Editing a minibinder against a Novosphingobium DUF3828 protein

The target is a DUF3828 domain-containing protein from Novosphingobium.

Target sequence: MKGLLPLGLLLATTPAFAADREIEQAVDAVYAPYFADIDDLEATPPAWEQPVYSRGLTDLIARWRETVPVDEVDALSDSDWLCQCQDWDASTFSTEVVDSRIKADTATARVLITIFPGAQRTARFAFVREDGVWKVDDLVTPEMPEGLRRAVTAAIDGDAN

Starting binder: MKEEYKKLRKKFDKFKNDPNRGIPEGGPLPGIIEKVDELLDEFEKAETVEDLEKVYKKVQDIYEPLLKSGPGPKLAKFLKEFLDTIKKIIEEA

Here is the predicted structure of the unmutated complex.
């Protein structure tokens, strides 16, 4: 009867919960524009214009935008990669962080996105912390299985044709 | 002009009636789709360059905000084709 104290009390620690909260807040910030959708389309800018990306990803997206003729929609921009959708219902839009992990100034998260009742999408985020703020550094979706960075780079290279 | 209308109408109706498009009633796109449907009818009825310029402006007024917004990038792609079609007809008139 001189066994270890129940380790279960130590396994119910707050550090894992705190990490989830920080990442939940980061995801909420990424999707904040999708809760505020209104009749005026200009209320929600396109995914690639959202101020949520790391410096490196922001620069990569900007290079891609330089390759797209003004007034055109290319193959990468014909879907919103944050919601993976053509449209959503702001009144029922929601996100859920299924799991997350923080390691120093980087983090990952798997997110479920409900764009309207019965319509759910999944995404895996890579975050980096820049100036105290978690920024999207990459995004993996079923349509971009190797990530947004790879998809954007491929789009830049394909425009040379 | 009737051939250009039929081409645009066929593409639009395919998009509008696609059961997999996933457009909720609570979002902005149903109202916009209804407006574009009406503009295609106006395009069909257009008889003068001035009629076409009026349709062009109305389509442009939908296209530019949509292009700068999150919703409906496939619809924006169609609207660009619609604008280019009208412009080509005007330039050849």

All structures and effects on binding are computed predictions, not measurements.

1. Binder I32, in helix 2, grazes target L41, while Y63, in helix 3, rests against target D71 and hydrogen-bonds to its backbone. What does I32T+Y63V do?

Prediction: Computed binding goes down, so the starting design remains the incumbent, the best so far. The mutant has no reliable placement on the target. Losing the tyrosine's hydrogen bond may matter, but neither edit is tested alone.

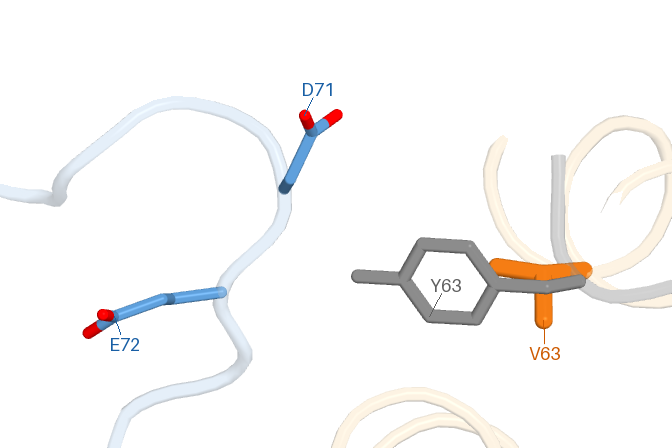
Y63V overlaid on the incumbent's pose near target D71 and E72, with the old side chain gray, the new one orange and target residues blue. Only one of the repeated predictions is pictured each time, with dashes for its possible hydrogen bonds; the text goes by what most predictions agree on, which may be fewer bonds.

2. Binder loop residue G22 lightly touches target D87 and F116. How does G22Q fare?

Prediction: The mutant is predicted to bind worse, and its position is uncertain. The loop may need glycine's flexibility or small size.

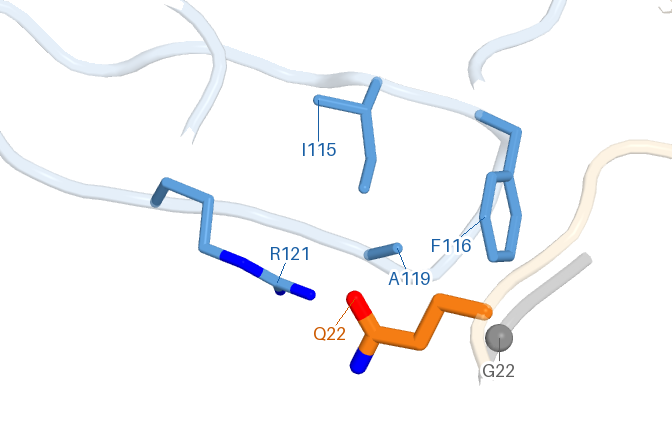
G22Q overlaid near target I115, F116, A119 and R121.

3. In binder helix 3, Y63 hydrogen-bonds to the backbone of target D71, and P65 skims target L41 and E42. What follows from Y63W+P65M?

Prediction: A predicted loss, with no dependable model of the complex. Tryptophan lacks tyrosine's hydroxyl and methionine could alter the helix, so either edit might be responsible.

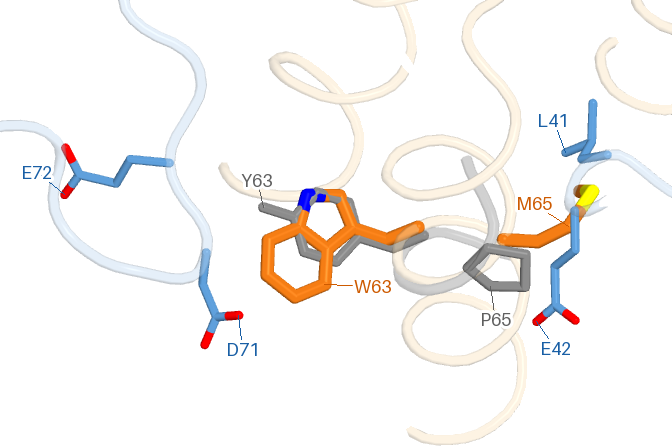
Y63W+P65M overlaid near target L41, E42, D71 and E72.

4. P73, in binder helix 4, sits against target D78, S79 and Q86. What is the effect of P73G?

Prediction: The edit is expected to reduce affinity. No clear binding arrangement emerges, perhaps because glycine gives up both the ring's contact surface and its rigidity.

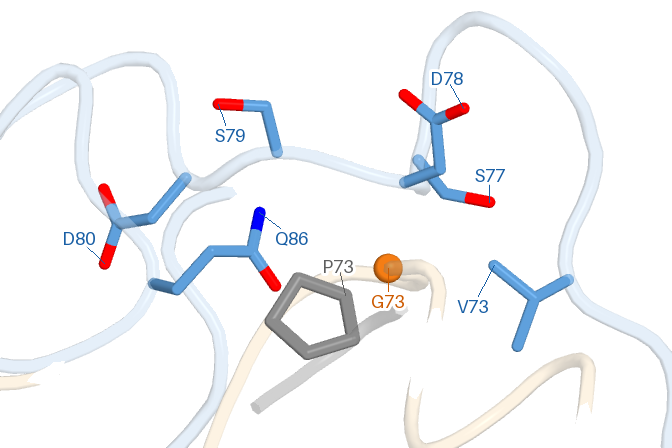
P73G overlaid near target D78, S79 and Q86.

5. K74, also in binder helix 4, hydrogen-bonds through its backbone to target Q86. What happens with K74L?

Prediction: Computed binding falls, and the mutant cannot be placed reliably. A positive side chain may suit this acidic part of the target better than a hydrophobic one.

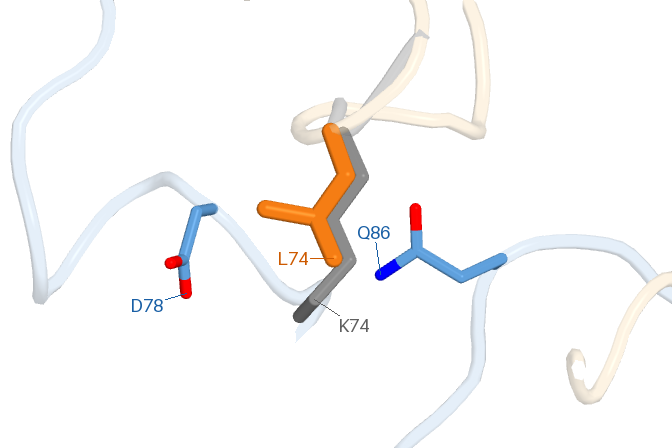
K74L overlaid near target D78 and Q86.

6. Binder loop residue G27 brushes target D87 and W88. How does G27R compare?

Prediction: It is predicted to bind worse, with no trustworthy contacts to inspect. Although arginine could pair with an aspartate, the loop may not accommodate its bulk.

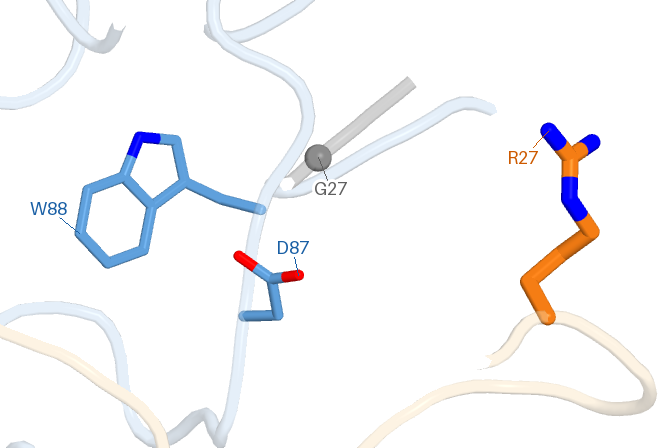
G27R overlaid near target D87 and W88.

7. S69, in binder helix 3, lies against target L41. What does S69W do?

Prediction: Computed binding goes down, and the docking is uncertain. Tryptophan may be too large for this spot.

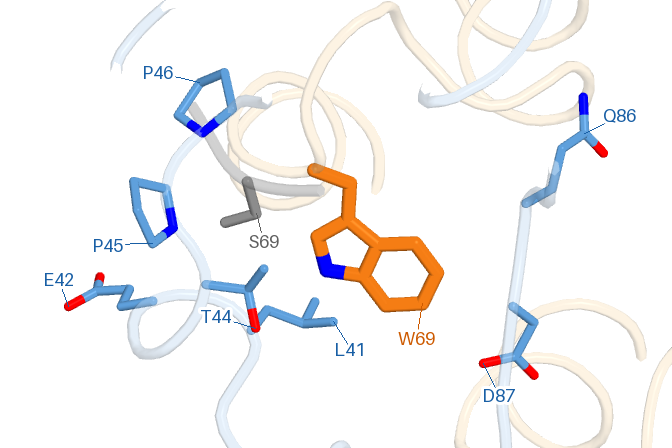
S69W with target L41, E42, T44, P45 and P46.

8. Binder loop residue R21 makes only glancing contact with target Q86. What comes of R21N?

Prediction: A large predicted gain makes this mutant the incumbent. N21 now nestles against target Q86. A short, neutral amide may fit beside that glutamine better than a long, charged arginine, though this modest contact change hardly explains the size of the effect.

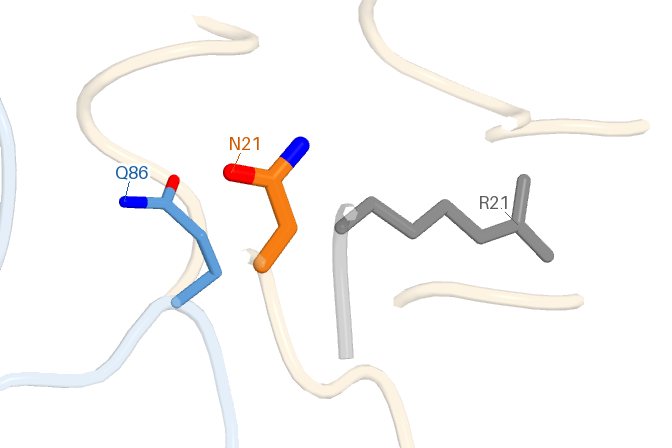
R21N with target Q86.

9. In the binder's loops, N20 grazes target R121 and P71 rests on target L41 and W88. How does N20E+P71H fare?

Prediction: Computed binding goes up, and both edits are carried forward. H71 keeps the proline's partners, reaches target I38 and hydrogen-bonds to target D87. E20 still only grazes target R121, though their opposite charges may help. The contacts point to the histidine, but the edits are not separated.

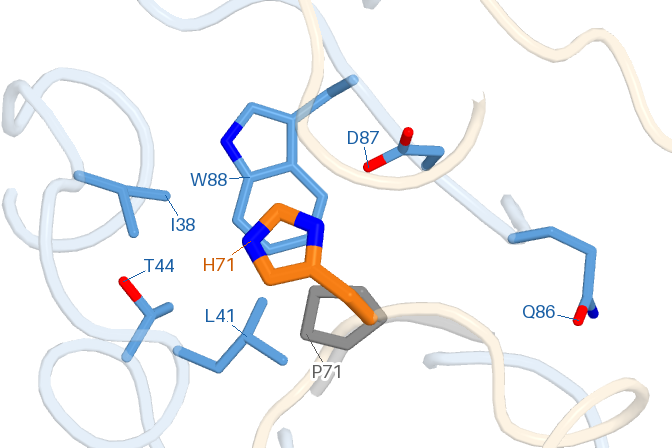
P71H with target I38, L41, D87 and W88.

10. L29, in binder helix 2, contacts target Q86 and D87 and hydrogen-bonds to the latter through its own backbone. Binder S69 touches target L41. What does L29Y+S69A do?

Prediction: The mutant is predicted to bind far worse than the incumbent. Y29 retains the leucine's contacts, while A69 only skims target L41, E42, T44 and P46. Looser packing at 69, aromatic bulk at 29, or both could be the cause.

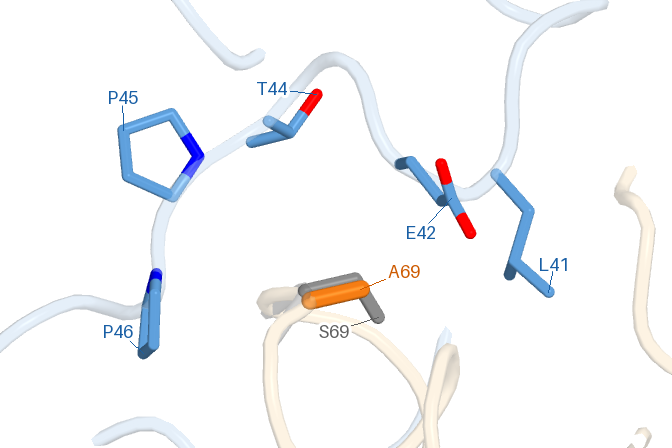
S69A with target L41, E42, T44 and P46.

11. What about L29F alone, replacing the same binder leucine beside target Q86 and D87?

Prediction: A predicted loss. F29 holds its interactions with target D87 but loses Q86. Nearby, binder H71 trades target L41 for T44, and binder G70 loses its backbone hydrogen bond to T44. An aromatic ring at 29 may unsettle the fit, which would also agree with the tyrosine mutant.

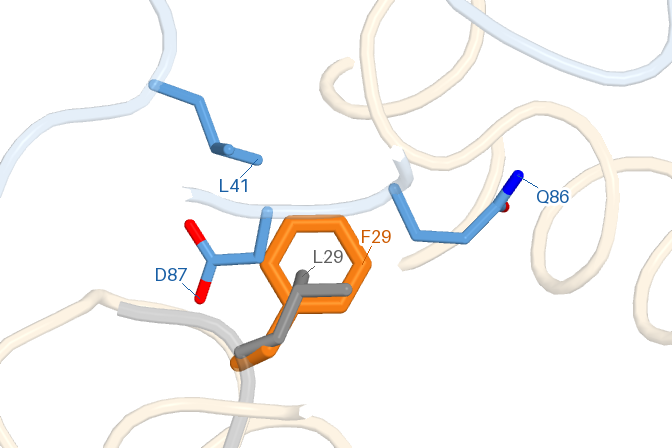
L29F with target L41, Q86 and D87.

12. Binder loop residue G70 shares a backbone hydrogen bond with target T44. Its neighbor H71 touches target I38, L41 and W88 and hydrogen-bonds to D87. What follows from G70S+H71L?

Prediction: The pair is expected to reduce affinity. S70 keeps the backbone bond and adds contact with target D80 and W88. L71 lies against target I38, D87 and W88, but its side chain cannot hydrogen-bond. That is a plausible cost, although G70S may contribute.

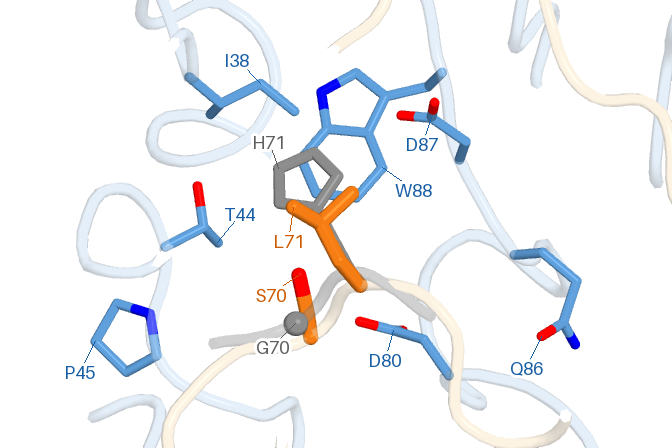
G70S+H71L with target I38, T44, D80, D87 and W88.

13. In the incumbent, K80 of helix 4 lightly touches target D71 and E72. How does K80R compare?

Prediction: Computed binding is about the same, and the incumbent keeps its lysine. R80 just brushes target D71. Swapping one positive side chain for another probably matters little at so loose a contact.

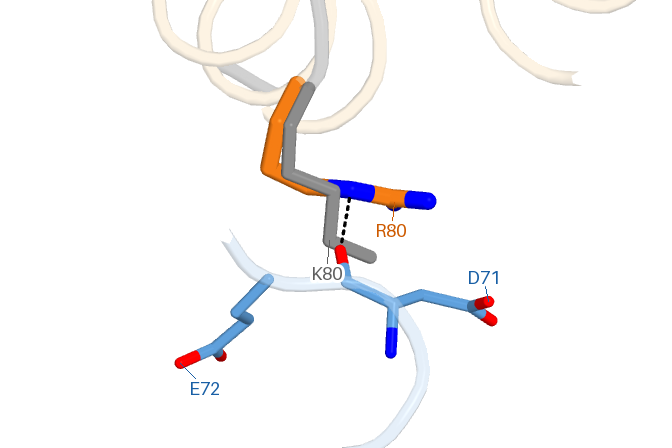
K80R with target D71 and E72.

14. Binder loop residue P28 leans on target L41 and D87. What is the effect of P28V?

Prediction: The edit is expected to enhance affinity and joins the incumbent. V28 meets target I38 and hydrogen-bonds through its backbone to target D87. Valine has the backbone NH that proline lacks, which likely allows this bond. Elsewhere, binder P65 settles against target L41 and E42, and binder S69 against target T44, while binder G70 loses its bond to T44.

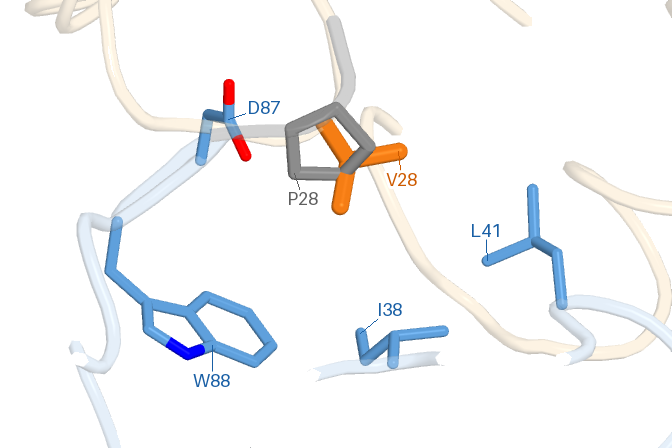
P28V with target I38, L41, D87 and W88.

15. Binder K74 now lies against target D78 and Q86, with its backbone still bonded to Q86. What happens with K74H?

Prediction: Computed binding drops sharply. This is despite H74 keeping the Q86 interactions and hydrogen-bonding to the side chain and backbone of target D78. Meanwhile, binder N21 loses target Q86, and binder P65 loses target L41 and E42. As with K74L, the missing positive charge may be the cost, since histidine is mostly neutral.

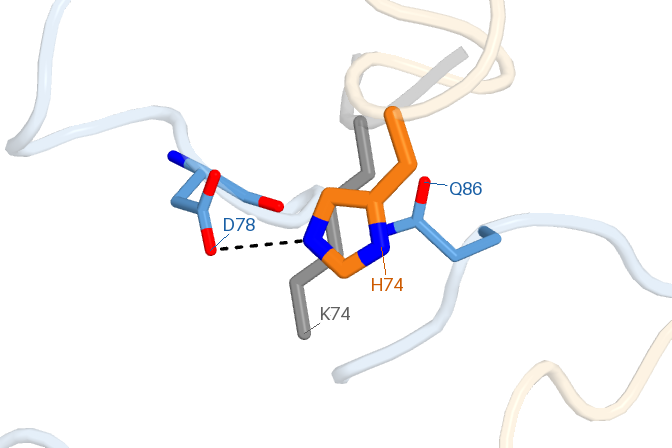
K74H with target D78 and Q86.

16. The incumbent's H71 touches target L41 and W88 and hydrogen-bonds to target D87. How does H71Y fare?

Prediction: The mutant is predicted to bind worse. Y71 contacts target I38, L41, D87 and W88 but makes no hydrogen bond to D87. Proline and leucine also lack that bond, suggesting that it sets histidine apart here.

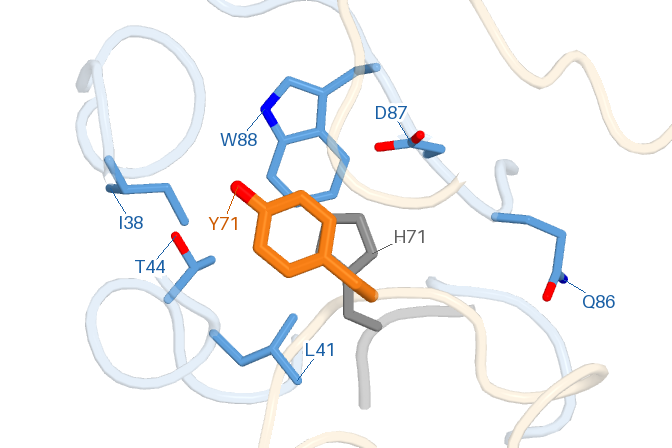
H71Y with target I38, L41, D87 and W88.

17. P65, in binder helix 3, now rests against target L41 and E42. What does P65F do?

Prediction: A predicted loss. F65 touches target L41 and A43, but binder S69 and H71 both lose contact with L41, and S69 also leaves target T44. The larger ring may displace its neighbors from this patch.

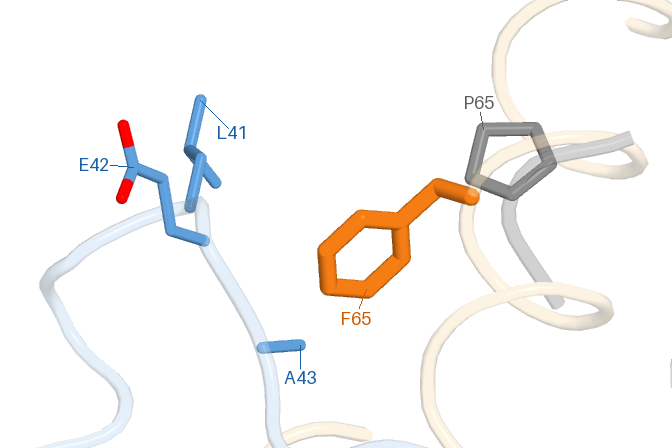
P65F with target L41, E42 and A43.

The best design overall is mutant 14, which carries N20E+R21N+P28V+P71H and is predicted to bind far better than the start, with a confidently modelled interface.

Final binder: MKEEYKKLRKKFDKFKNDPENGIPEGGVLPGIIEKVDELLDEFEKAETVEDLEKVYKKVQDIYEPLLKSGHGPKLAKFLKEFLDTIKKIIEEA

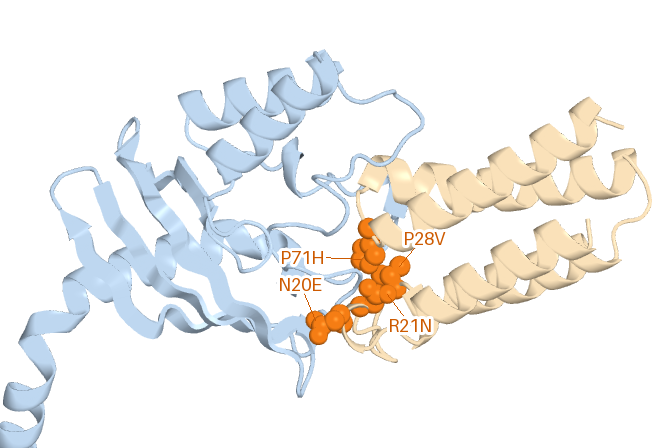
The final complex, with the target pale blue, the binder pale orange and side chains that differ from the start as orange spheres.

The predictions favor a binder that surrounds target Q86, D87 and W88 with close packing and hydrogen bonds. On the binder, that means a short amide at 21, valine with its free backbone NH at 28, and leucine at 29. Histidine is preferred at 71, where it both packs and bonds to target D87. Binder E20 accompanies it, but its own contribution is unknown.

Along the target's acidic stretch from D71 to D80, the predictions favor keeping binder P73, K74 and probably Y63, while either lysine or arginine serves at 80. Beside target L41, they favor the compact binder residues P65 and S69. Binder P24, which contacts target D87, W88, D89 and F116, is untested.

They disfavor aromatic bulk at binder positions 29, 65 and 69, tyrosine at 71, long side chains in place of G22 or G27, and loss of the charge at 74, even in exchange for new hydrogen bonds.